The target is a carboxymuconolactone decarboxylase-like domain-containing protein from Bacillales.

Target sequence: MRINAEQNLENYRKGIEQLNEHLPNAISEYNRFTGESFEGGEIDRPHKHLMALAISIKDGDEASITYHMDQCVAMECTDQQIYETMVVAAGYGGGSAMSQGVTAGLEILKQLRNR

Starting nanobody, numbered sequentially along the chain: QVQLQESGGGLVQAGGSLRLSCAASERLDGSYGVGWFRQGPGKEREFAAAISFSDGRTYYADSVKGRFTISRDNDKNTVYLQMNSLKPDDTAVYYCAANFVFFYYLTTGEKSYQYWGQGTQVTVSS

Every binding outcome here is computed from predicted structures, and nothing is measured.

## Step 1: F103M, Y105A, Y115H

These CDR3 swaps go into a starting design with no reliable pose, so the old contacts are unknown. Following the swaps, the target is predicted to be bound about as well as before. Binder M103 grazes target Y67, A105 rests on target I16 and E17, and H115 hydrogen-bonds to target E39. The start remains the current lead.

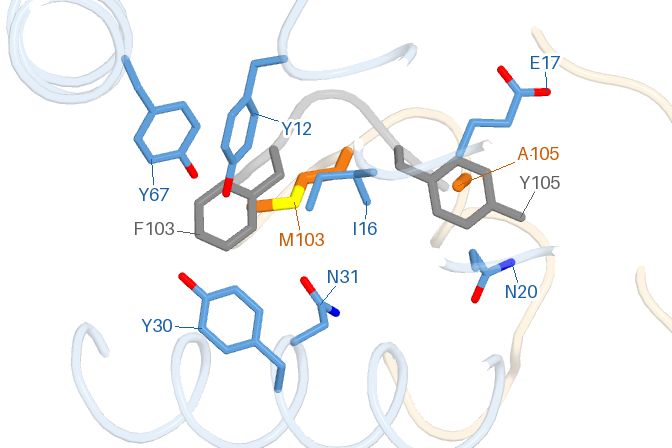
F103M and Y105A near target I16, E17 and Y67, with old side chains gray, new ones orange and target residues blue. In every panel, a dashed line is a polar contact in that particular model; the text goes by what most predictions agree on, which may be fewer bonds.

## Step 2: S54R, Y105F, K111R, Q114N

S54R is in CDR2 and the rest are in CDR3, again with no known prior contacts. Status: predicted affinity improves, making this the current lead. Binder F105 lies against target R13, I16, E17, N20 and I27, a helical patch that plausibly suits a nonpolar ring. Binder R54 forms salt bridges with target E6 and D70, though near the like-charged target R115. Binder R111 pairs with target E29, and N114 hydrogen-bonds to target E36. No swap can be credited alone.

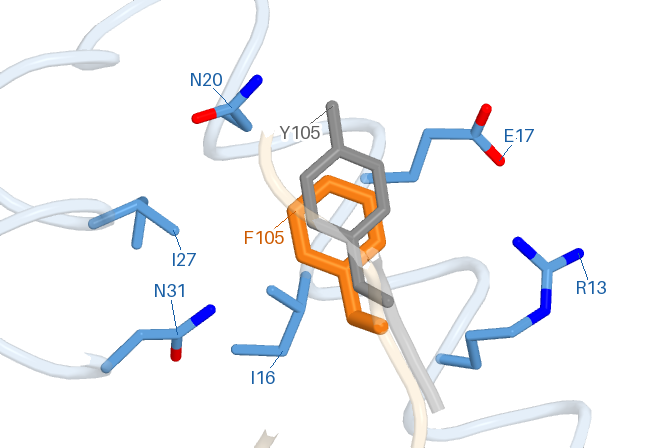
Y105F among target R13, I16, E17, N20 and I27.

## Step 3: R54W, F105D, S112D

These replace the binder's salt-bridging R54, the F105 ring by target I16, and CDR3's S112, which touches target S28. Honestly, the mutant looks like a big step backward in prediction. No dependable pose emerges. Lost salt bridges and new acids near target E17 and E29 are likely contributors.

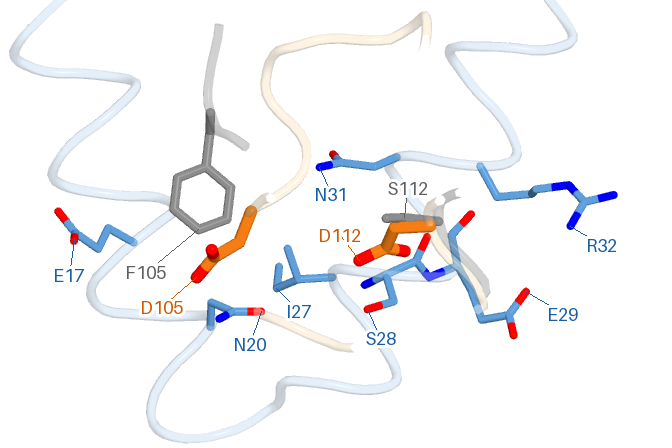
F105D and S112D laid onto the earlier pose, near target E17, I27, S28 and E29.

## Step 4: Y104F, Y115V

In CDR3, Y104 contacts target L9 and Y67 and hydrogen-bonds to target D70 and Q71, while Y115 hydrogen-bonds to target E39. This form is predicted to perform on a par with the current lead, which stays. Neither new residue keeps a steady contact. Gains elsewhere, including a salt bridge from binder R27 to target E76, may offset the losses.

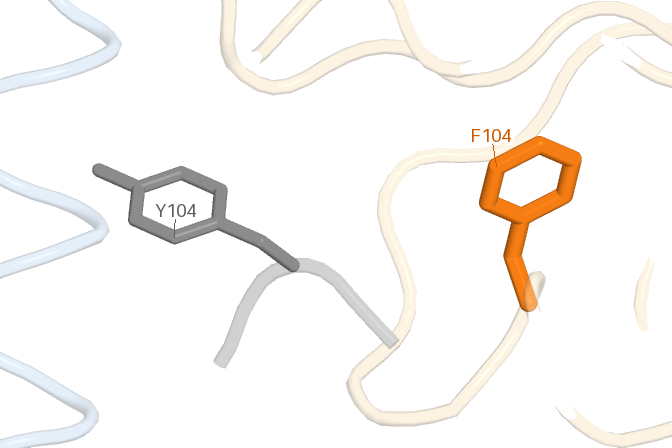
Y104F, with the old binder laid onto the new pose and no target residue close enough to draw.

## Step 5: F53L, Y104G, T107D, N114Y

CDR2's F53 has no consistent partner. In CDR3, Y104 lies on target L9 and Y67, while T107 and N114 hydrogen-bond to target S28 and E36, respectively. After these swaps, the target is expected to be bound less well than by the current lead. The pose becomes uncertain, perhaps partly because glycine removes a packed ring and loosens the loop.

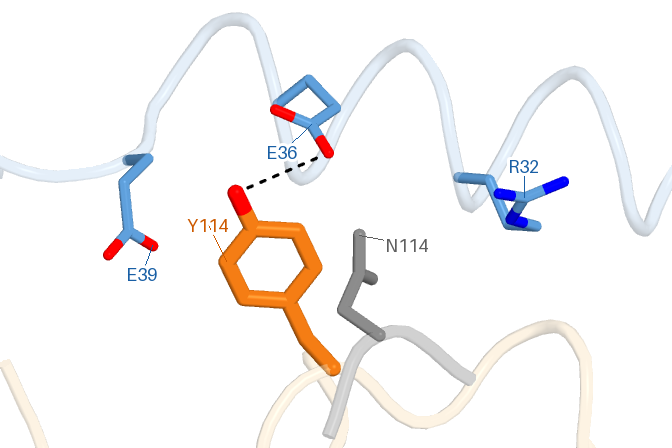
N114Y beside target R32, E36 and E39.

## Step 6: S31Q, F105T, R111H, S112I

CDR1's S31 hydrogen-bonds to target R45. Binder F105 covers the target's I16 patch, and binder R111 and S112 meet target E29 and S28. Status: predicted affinity falls far below the current lead's. The binder cannot be placed reliably. Losing the ring and the salt bridge may explain this, though the swaps are not separated.

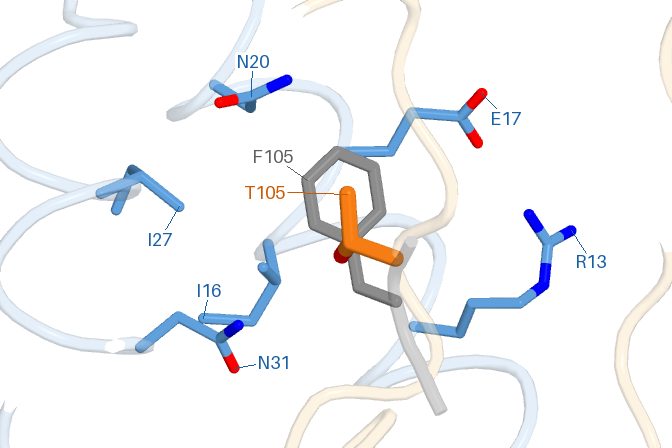
F105T near target R13, I16, E17, N20 and I27.

## Step 7: N114Q

This swap restores the starting residue where binder N114 touches target R32 and hydrogen-bonds to target E36. The modelled mutant looks like an improvement and becomes the current lead. Q114 lies against target R32 and G35 and hydrogen-bonds to E39 in a target loop. The extra methylene probably lets the amide reach a better-placed partner.

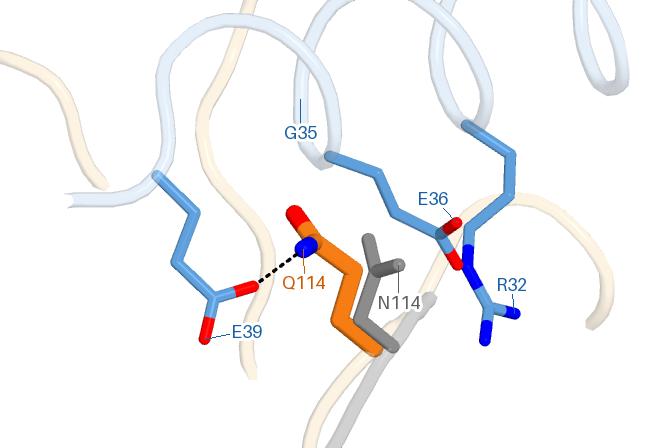
N114Q with target R32, G35, E36 and E39.

## Step 8: S31G, F103L, S112L, Q114T

Binder F103 nestles among target L9, Y12, A63, S64 and Y67. Binder S31, S112 and Q114 meet target R45, S28 and E39, respectively. Against the target, this form is predicted to perform far worse than the current lead. L103 now meets target Y12, I16 and N31, L112 touches target N31, and T114 hardly reaches target E39. G31 holds target R45 through its backbone. Binder Y104 also loses contacts, suggesting a wider CDR3 disturbance.

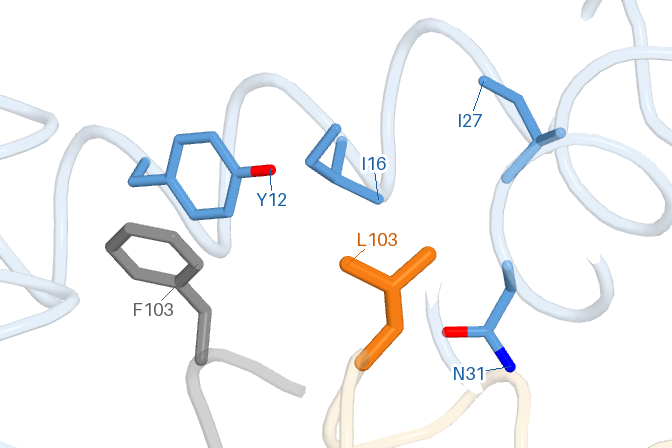
F103L near target Y12, I16, I27 and N31, with the old binder laid onto the new pose.

## Step 9: Y104Q

Binder Y104 rests on target L9 and Y67 and hydrogen-bonds to target D70 and Q71. Following Y104Q, predicted binding is weaker than the current lead's. Glutamine touches target L9 and R13 and still bonds to target D70, but leaves target Y67 and Q71. Binder F103 and F105 lose some packing too, so the ring probably helps seat its neighbours.

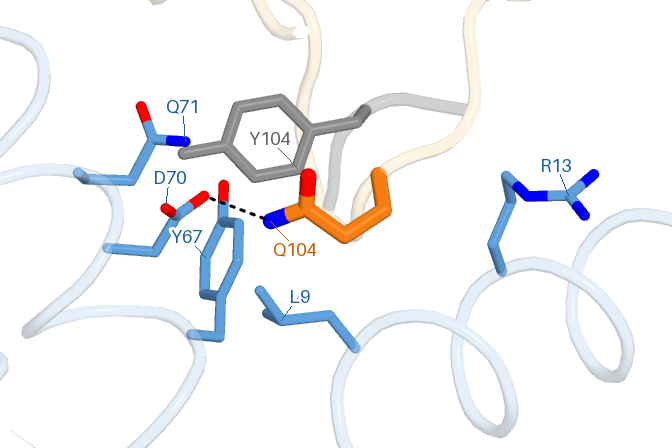
Y104Q among target L9, R13, Y67, D70 and Q71.

## Step 10: V101L, G109N

In CDR3, V101 only brushes target Y67, and G109 target S28. Status: computed affinity improves over the current lead, and both swaps are kept. The L101 backbone hydrogen-bonds to target Y67, N109 settles against target S28, and binder S112 bonds to that serine's backbone. These gains may outweigh packing lost by binder F105 and T107.

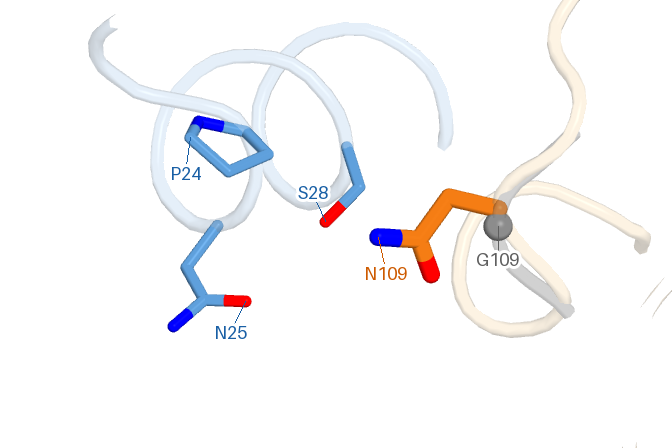
G109N beside target P24, N25 and S28.

## Step 11: T107N

Binder T107 now makes only glancing contact with target N31. In prediction, the mutant looks like a step forward, and it becomes the current lead. N107 hydrogen-bonds to target N31. The longer amide likely suits this polar spot, although binder S112 and Y113 lose hydrogen bonds.

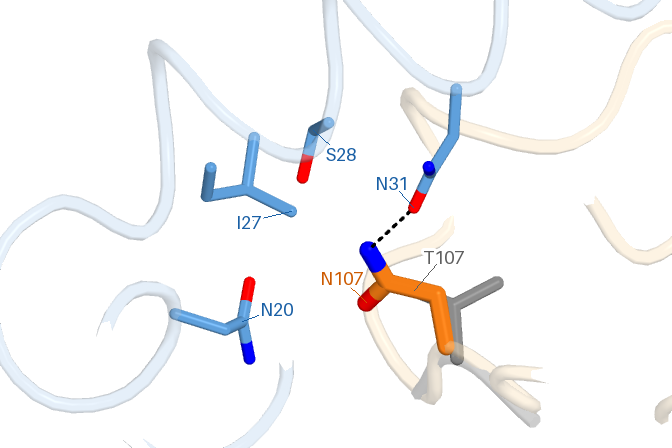
T107N near target N20, I27, S28 and N31.

## Step 12: N99Q, Y104F, Y115H

CDR3's N99 has no lasting contact, Y104 hydrogen-bonds to target D70 and Q71, and Y115 to target E39. This form is predicted to outperform the current lead and replaces it. F104 sits against target L9, Y67 and D70, suggesting the hydroxyl is dispensable. Q99 still lacks a partner and H115 skims target E39. Elsewhere, binder N107 and R111 gain hydrogen bonds to target N20 and R32, so the benefit may be indirect and belongs to the swaps as a set.

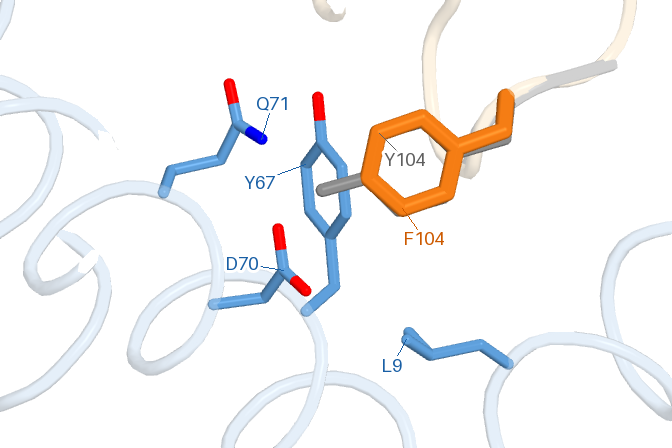
Y104F with target L9, Y67, D70 and Q71.

## Step 13: F102V, R111L, S112W

CDR3's F102 lies among target Y30, T34, F38 and Y67. Binder R111 pairs with target E29, and S112 bonds to the backbone of target S28. After these swaps, the target is expected to be bound far worse than by the current lead. The pose changes: V102 meets target Y12 and Y67, L111 target R13, and W112 target L9, R13, Y67 and D70. Lost anchors and added bulk probably disfavor the earlier arrangement.

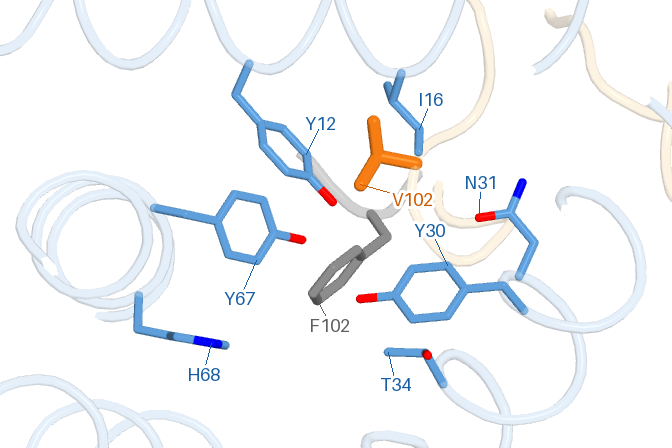
F102V near target Y12, Y30, T34 and Y67.

## Step 14: L101R, R111Y, S112L

Binder L101 now just grazes target Y67, while binder R111 and S112 hold target E29 and S28. Status: predicted affinity drops sharply versus the current lead. In a shifted pose, R101 hydrogen-bonds to target N31 and T34, Y111 to target E29, and L112 leans on target N31 and R32. These apparently cannot repay the lost salt bridge and binder F102's lost packing against target Y30 and T34.

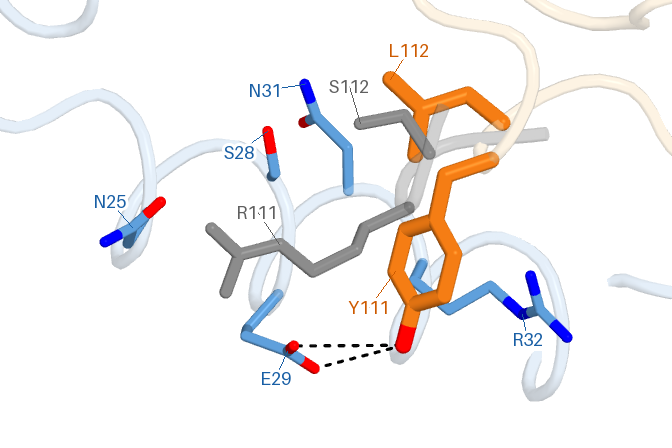
R111Y and S112L by target S28, E29, N31 and R32.

## Step 15: F104P

Binder F104 contacts target L9, Y67 and D70. Honestly, the modelled mutant looks like a large setback from the current lead. P104 touches target Y12, R13 and Y67, and binder F103 loses target A63. Proline removes the aromatic ring and constrains the backbone, probably reshaping CDR3.

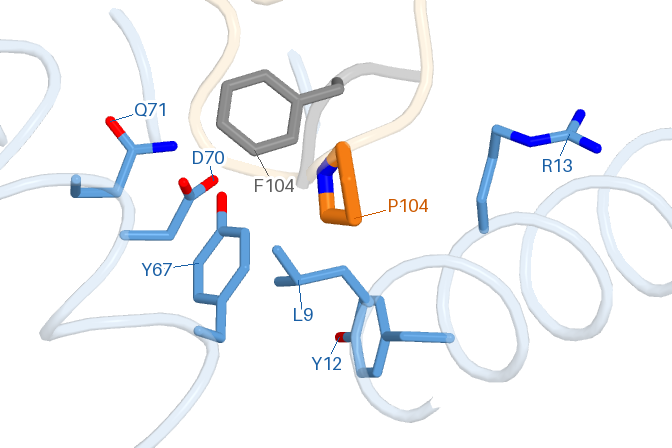
F104P among target L9, Y12, R13, Y67 and D70.

## Step 16: L101I

Binder L101 has only marginal contact with target Y67. The L101I form is predicted to perform worse than the current lead. I101 is equally marginal, so local contacts do not explain the result. Binder Q114 loses hydrogen bonds to target G35 and E39, hinting at an indirect effect.

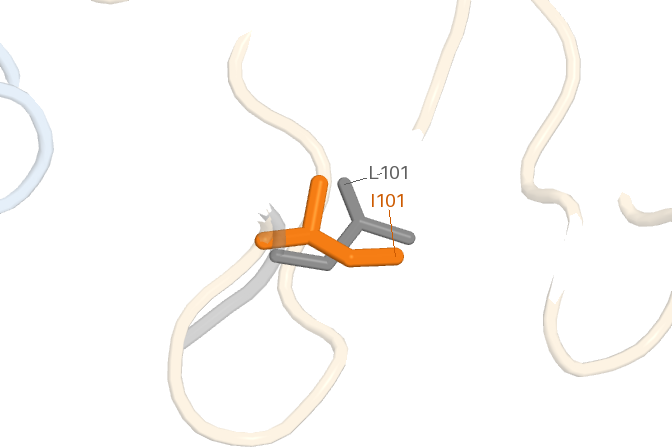
L101I, with no target residue close enough to draw.

## What the target wants

The best design comes from step 12 and is predicted to bind far better than the start, with a confidently modelled interface. It carries S54R, N99Q, V101L, Y104F, Y105F, T107N, G109N, K111R and Y115H.

Final sequence: QVQLQESGGGLVQAGGSLRLSCAASERLDGSYGVGWFRQGPGKEREFAAAISFRDGRTYYADSVKGRFTISRDNDKNTVYLQMNSLKPDDTAVYYCAAQFLFFFFLNTNERSYQHWGQGTQVTVSS

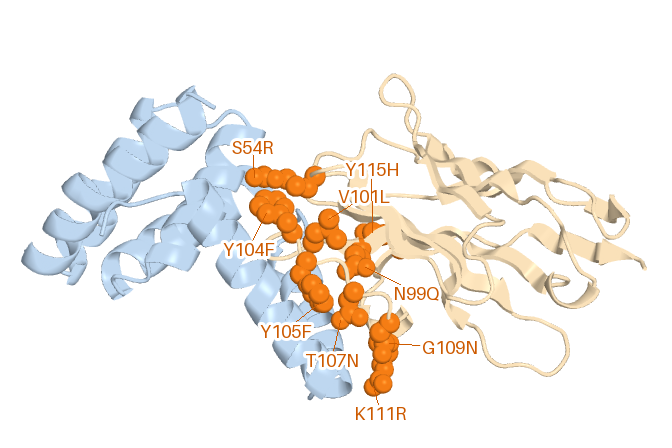
The final complex, with the target pale blue, the binder pale orange and side chains that differ from the start as orange spheres.

The predictions favor an aromatic CDR3 spread over the target's helices: F100 and F102 at target F38, F103 at target Y12 and Y67, F104 at target L9 and Y67, and F105 at target I16. Among these, only position 104 is tested alone.

Around that core, they favor binder amides, with N107 at target N20 and N31 and Q114 at target E39, and leucine over isoleucine at binder position 101. Grouped swaps give less direct support for R54 facing target E6 and D70, R111 facing target E29, S31 at target R45, and N109 and a small S112 by target S28.

On the binder, the predictions disfavor glutamine or proline at 104. They also disfavor combinations that strip the other tested rings, remove the salt-bridging arginines, or put bulk or charge at 112.